Side-chain swaps in a nanobody against a Parcubacteria UPF0102 protein

The target was the UPF0102 protein UT82_C0016G0015 from the Parcubacteria group. All structures and changes in binding were computed, and none was checked by experiment.

Target sequence: MNKYVGRRGEEIAADFLREKGYKIIEMNWKPASIPGAGELDIVAKRGEDFVFVEVKAMSVNDLSRAQSRDTFYPEDHFNSAKARKTLRAARLWLSENKFLDKPWQIDLITVDFDSGGSSNIKHYEQAVLG

Starting nanobody: QVKLEESGGGSVQTGGSLRLTCAASGRTDSINVMGWFRQAPGKEREFVSGILWSTGGTGYADSVKGRFTISRDNAKNTVDLQMNSLKPEDTAIYYCAALALDIGRRGPEDIVYWGQGTQVTVSS

Predicted structure:
Amino acid sequence: MNKYVGRRGEEIAADFLREKGYKIIEMNWKPASIPGAGELDIVAKRGEDFVFVEVKAMSVNDLSRAQSRDTFYPEDHFNSAKARKTLRAARLWLSENKFLDKPWQIDLITVDFDSGGSSNIKHYEQAVLG
Amino acid sequence: QVKLEESGGGSVQTGGSLRLTCAASGRTDSINVMGWFRQAPGKEREFVSGILWSTGGTGYADSVKGRFTISRDNAKNTVDLQMNSLKPEDTAIYYCAALALDIGRRGPEDIVYWGQGTQVTVSS
């Protein structure tokens, strides 16, 4: 996935969330105090709950890179290491903003792109469970 | 999980046509992309074609563009590969593949599922 496709996906996901009544608090947040601690694509709020949303753009190109018959979990796809980084970044954001005691969850939004541009969105609530 | 089952392989002469079908079962709602790979003897498995499950957007390897057409039927959970103007170089085992999001005990993971393969043989 190239850089520009991923950024456009995050804007689409944010608009989708706004239509569903979420308030967008932050986009593309990085912890200033711990380099390499991860990144949060979208920080949102739904009522009293904080919702951290990871955004993944999907295309036929993601499948085309799979080549080995012995690979059940290709390294270039979403995986548990990325989930752990997202959990870490979420906790840091909550700590910096003094919300560690508030309800929160991590969601995933996938955004499908084809050569014609427009997209399909799937929203997976609570996609990362600690 | 997702299970993939191919059908439609066989033998044809150069210039002929075949239609492959891949049927998906199980957690098919988790599928994002389906497609076809092929592997000739002594060669690495190579991408042939794929289709976005949700939009129907397609992609093709350069070697098959204009000759092969991928299509989907979401009601049947199938993907077809129509192969026209077949050449001896198209001889291979053709594998169906699906890129899916699997929610496991360690969070969501992208997984590629593979079918068993079906032989396509194109003779002179």

Residues are numbered sequentially along each chain, without an antibody numbering scheme. In the starting model, the binder's V33 (CDR1), F37 and F47 (framework) and L99 (CDR3) gathered around a short target helix bearing V60, D62, L63 and S64. CDR2 lay against the target strand carrying D112 and D114. In CDR3, L101 rested on the target's L108 and Y124, and D110 formed a salt bridge with its K56. Each round altered the current lead, the best design up to that point.

1. Following I51L and L99H, the target was predicted to be bound less well than by the starting design. The binder's I51 in CDR2 had only grazed target V60, whereas L99 had lain against M58, D62 and L63. The variant could not be placed reliably, but a polar imidazole may have suited that partly hydrophobic patch poorly.

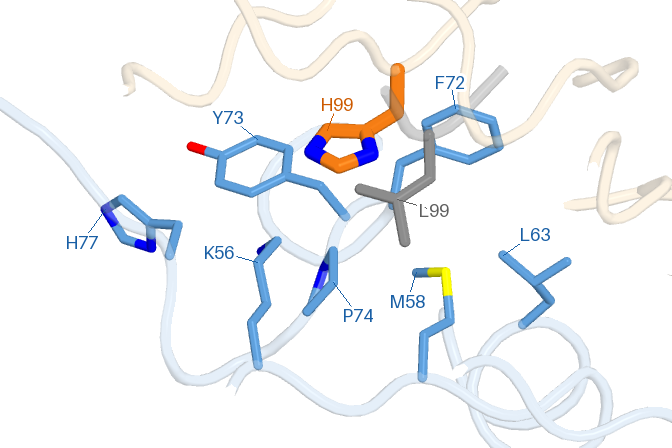
L99H near target K56, M58 and L63, with the old side chain gray, the new one orange and target residues blue. The close-ups each come from a single predicted structure, whose polar contacts are dashed; some don't hold up in repeat predictions, and the text doesn't count them.

2. The variant with I31L, I51R and L52I was dropped as a weaker predicted binder. Binder I31 and I51 had been marginal to the interface, while L52 had covered target S59 and D112 to D114. Branching nearer the backbone could have spoiled that fit, though no dependable pose was available to show it.

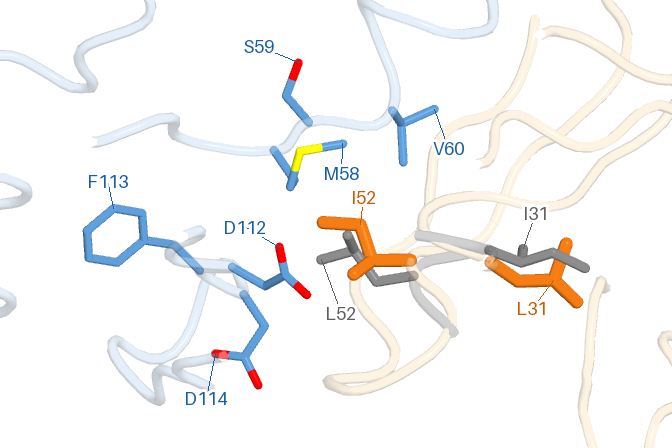
L52I and I31L, shown with target S59, D112, F113 and D114.

3. Versus the current lead, D29N, L99P and V112I together were predicted to bind far worse. Binder D29 had brushed target K122, and V112 had rested on A66. The new pose was uncertain. Proline removes a backbone NH and leucine's reach toward the helix, making it a plausible but unproven cause.

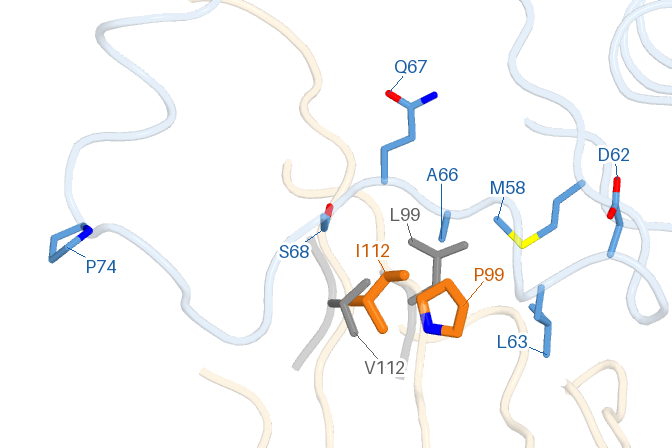
V112I and L99P beside target M58, D62, L63 and A66.

4. Once D29E and G57R were introduced, the nanobody became a weaker binder in the model. Both sites had been peripheral, with binder G57 just reaching target V60 and D114. Arginine might have paired with that aspartate, but no credible complex emerged, and the old contacts did not explain the loss.

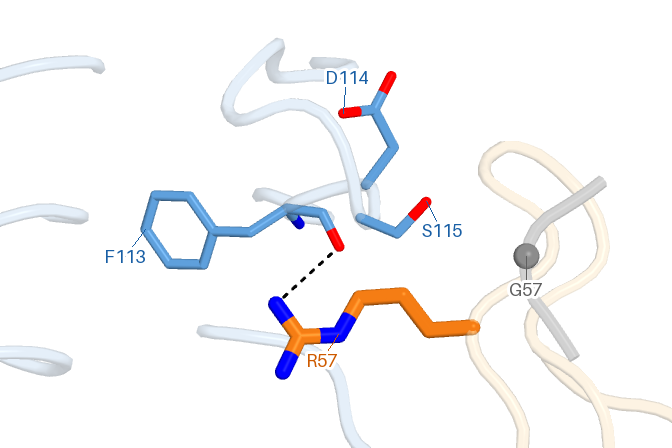
G57R near target F113, D114 and S115.

5. Computationally, the binder carrying L99R and P108A compared very unfavorably with the current lead. These CDR3 swaps put a charge where leucine had met target M58 and L63, and shortened a residue that had contacted F78 and A127. No pose was trustworthy, so nothing indicated that nearby target D62 could accommodate the arginine.

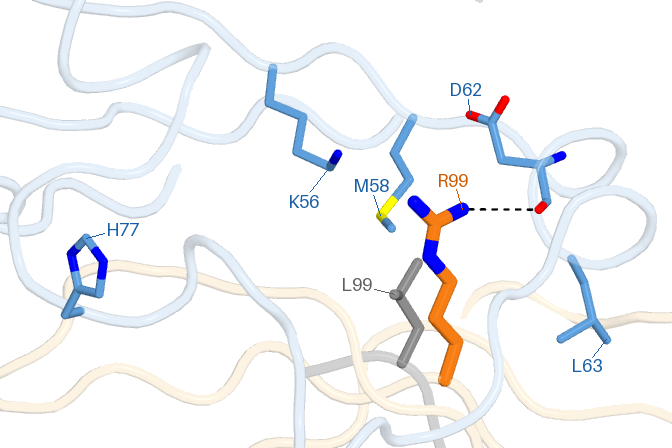
L99R among target K56, M58, D62 and L63.

6. The model indicated that V33Y with D110Q greatly weakened the interface. Binder V33 had fitted against target V60 and L63, where tyrosine may have been too bulky, and glutamine lacked the charge for a salt bridge to K56. Without a settled pose, these effects could not be separated.

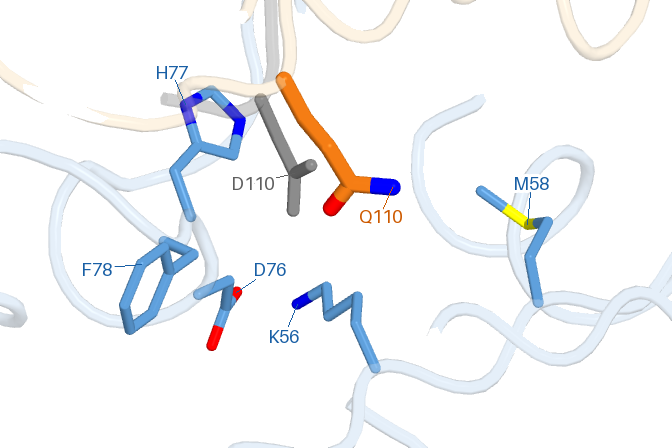
D110Q near target K56, M58 and H77.

7. Following P108A and D110T, the target was predicted to be bound better, and this variant became the current lead. Binder A108 kept target F78 but let go of A127. Threonine gave up the K56 salt bridge, instead contacting F72 and hydrogen bonding to H77, while binder N32 gained a hydrogen bond to D112. The salt bridge therefore appeared dispensable, and P108A alone seemed unlikely to explain round 5.

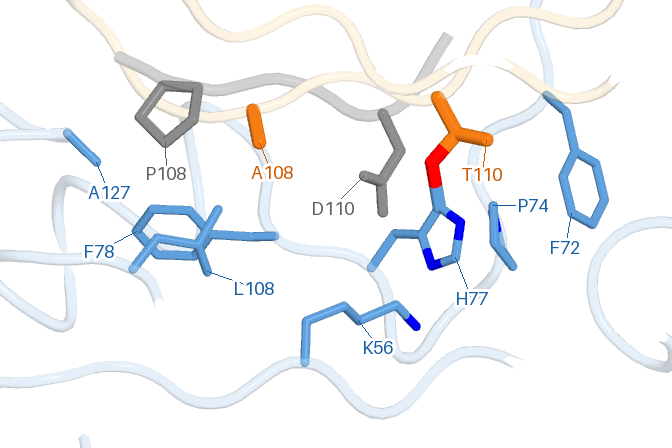
D110T and P108A with target K56, F72, H77, F78 and A127.

8. The variant with S54F and T110W brought neither a predicted gain nor a loss, and was not retained. Binder F54 traded a hydrogen bond with target D112 for packing on K122, keeping N120. The tryptophan spread over target M58, P74, H77 and T110 and made a backbone hydrogen bond with F72. Added burial may have been offset by lost polar bonds, including that of binder N32.

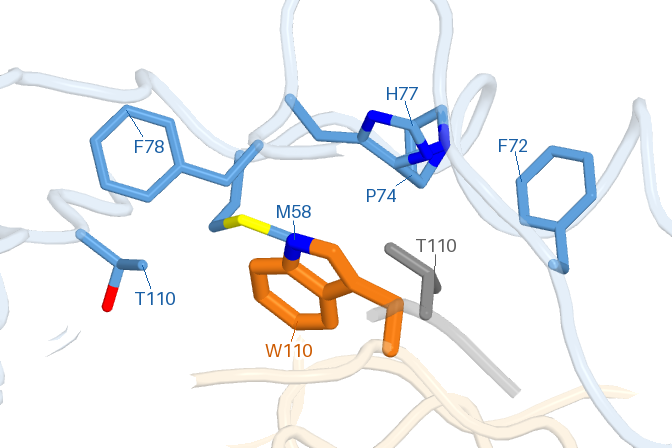
T110W against target M58, F72, P74, H77 and T110.

9. Versus the current lead, T55W with R106S was expected to bind far worse. Binder T55 had hydrogen bonded to target D114; tryptophan lay along S118 to N120 without that bond, and the link from binder N32 to D112 also vanished. R106 had made only glancing contacts, so lost hydrogen bonding on the acidic strand was a reasonable suspect.

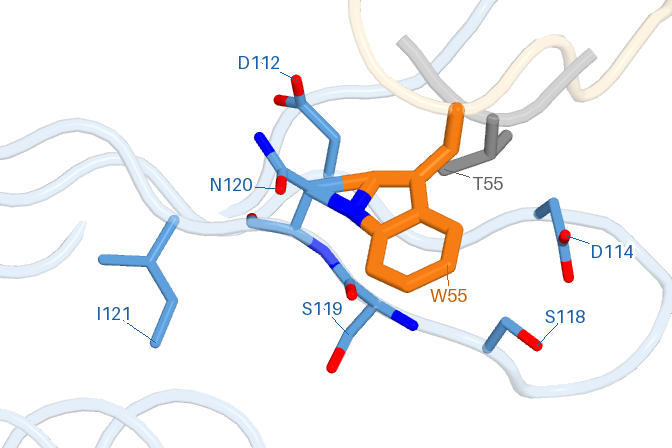
T55W beside target D112, D114 and S118 to N120.

10. Once N32F, E109Q and T110W were introduced, the nanobody became a tighter predicted binder and the current lead. Binder F32 gave up the bond to target D112 but extended from M58 onto T110, K122 and Y124. W110 left F72 and H77 for target M58 and T110, while Q109 remained peripheral. Binder T55 switched its hydrogen bond from D114 to the F113 backbone. The aromatic rings probably buried the strand surface together, although neither swap was tested alone.

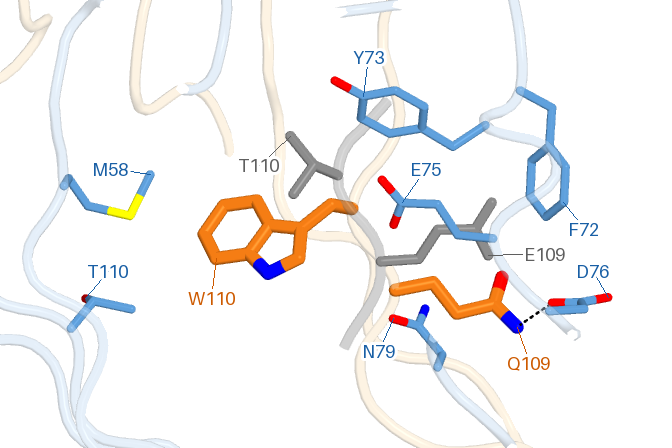
T110W and E109Q with target M58, F72, Y73 and T110.

11. Computationally, the binder carrying G35S, L99V and L101E fared far worse than the current lead. Binder G35 had skimmed target L63, L99 had met D62, and L101 had lain on L108 and Y124. The variant had no convincing pose, but a carboxylate on that last hydrophobic patch would likely be costly to bury.

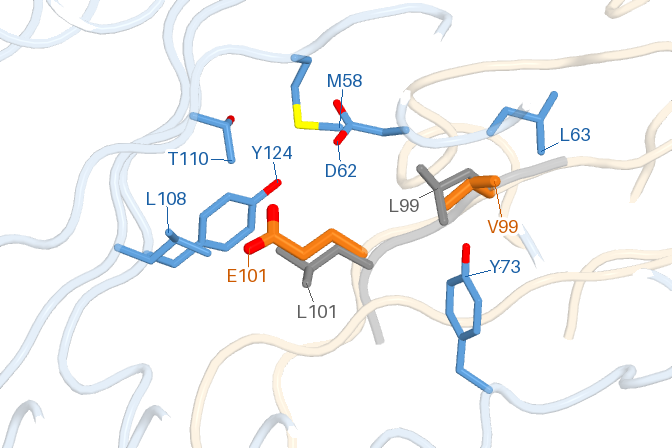
L101E and L99V, overlaid on the earlier pose, near target D62, L63, L108 and Y124.

12. According to the model, L52Y, S54G and I103N severely weakened the interface. They enlarged the binder residue facing target M58 and S59, removed a hydroxyl bonded to D112, and made the CDR3 contact with Y124 polar. Any of these could have mattered, and the pose was too doubtful to distinguish them.

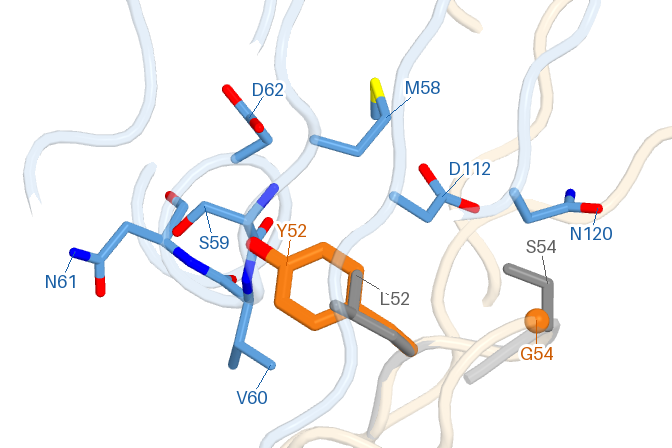
L52Y and S54G, overlaid on the earlier pose, near target M58, S59, D112 and N120.

13. Following L99D and V112L, predicted binding fell far below that of the current lead. The pose shifted: binder D99 left target D62 and scarcely reached K56 and F72, while L112 moved from A66 to F72. Binder F32 lost K122, and F47 lost V60. Repulsion between the new aspartate and D62 may have driven the displacement.

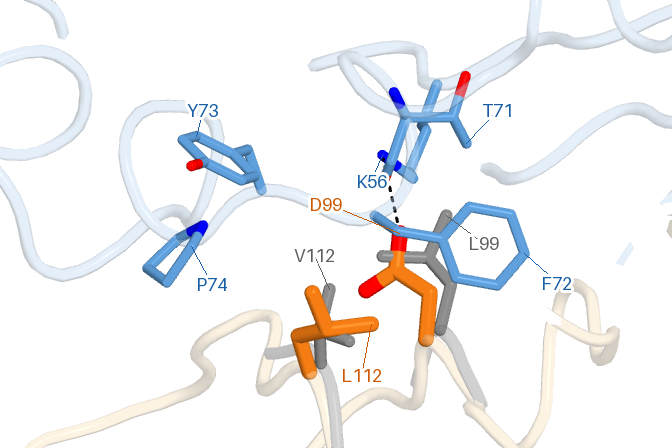
V112L and L99D near target K56, F72 and Y73, with the old binder overlaid on the new pose.

14. The variant with S54I, L99I and G107K was set aside as a weaker predicted binder. Binder I99 added contacts with target M58 and L63, but I54 lost the hydrogen bond to D112 and K107 came close to the target's R84. Like-charge repulsion and the missing bond may have outweighed the extra packing.

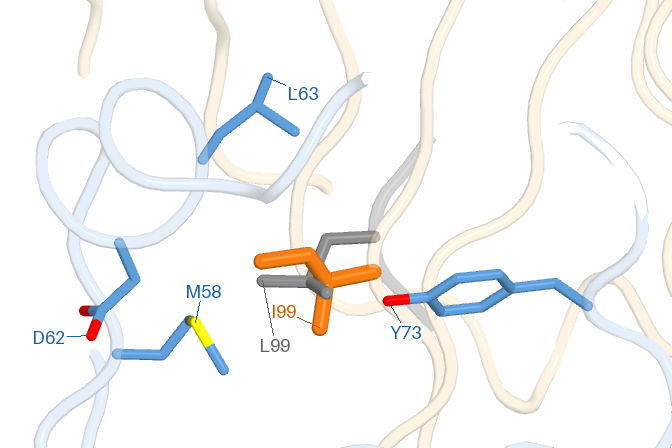
L99I beside target M58, D62 and L63.

15. Versus the current lead, V33A with G59E was predicted to bind much worse. Alanine withdrew from target V60 and hardly met L63, while the binder's new glutamate pressed against V60. Binder F47 also lost V60, and T55 lost its bond to F113. Replacing hydrophobic cover on the helix with a charge was a likely cause.

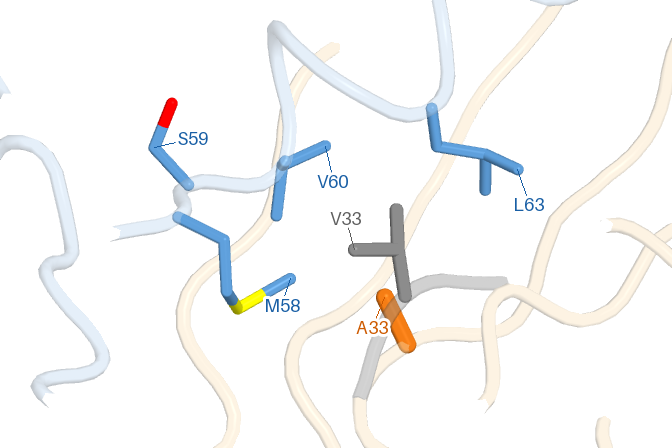
V33A facing target V60 and L63.

16. Once S54F and L99Y were introduced, the nanobody became a tighter binder by prediction and took over as the current lead. Where leucine had contacted target D62, tyrosine spanned K56, M58, D62 and L63, and binder W110 also reached K56. F54 again exchanged the D112 hydrogen bond for K122 packing. The large, uncharged tyrosine plausibly filled the space beside the helix, although its contribution was not isolated from that of F54.

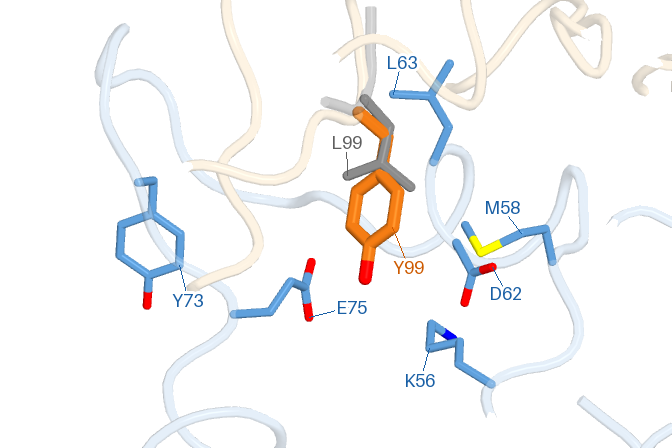
L99Y against target K56, M58, D62 and L63.

The best design was that of round 16, carrying N32F, S54F, L99Y, P108A, E109Q and D110W relative to the start. It was predicted to bind far better than the starting nanobody, and its interface was modelled with confidence.

Final sequence: QVKLEESGGGSVQTGGSLRLTCAASGRTDSIFVMGWFRQAPGKEREFVSGILWFTGGTGYADSVKGRFTISRDNAKNTVDLQMNSLKPEDTAIYYCAAYALDIGRRGAQWIVYWGQGTQVTVSS

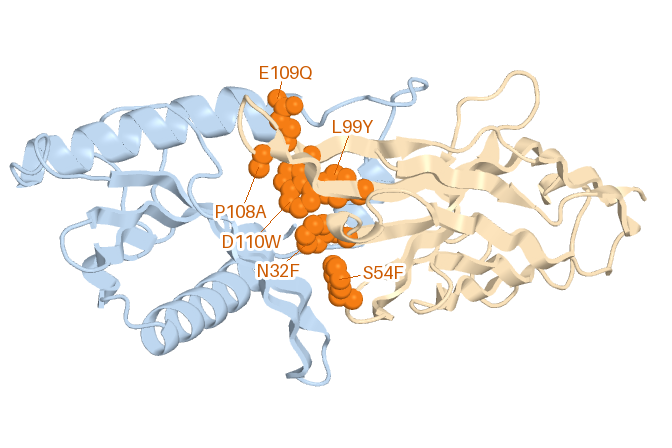
The final complex, with the target pale blue, the binder pale orange and side chains that differ from the start as orange spheres.

Taken together, the predictions favored broad, uncharged cover of the target's short helix and neighboring strands. Aromatic residues at binder positions 32, 99 and 110 converged on target M58, with F32 extending to K122 and Y124, and Y99 and W110 to K56. Phenylalanine at binder 54 suited N120 and K122. The helix was held by binder V33, F37, F47 and L52, and target Y124 by the aliphatic L101 and I103. Small residues remained at binder 55, beside target D112, and at 108, whose backbone bonded to A127.

Because swaps always came in groups, the warnings are also inferences. The predictions disfavored charge, histidine or proline at binder 99, a much larger or smaller residue at 33, tryptophan at 55, polar residues at 101 and 103, glutamate against target V60, and lysine near target R84. Neither the original K56 salt bridge nor the hydrogen bonds to D112 appeared essential.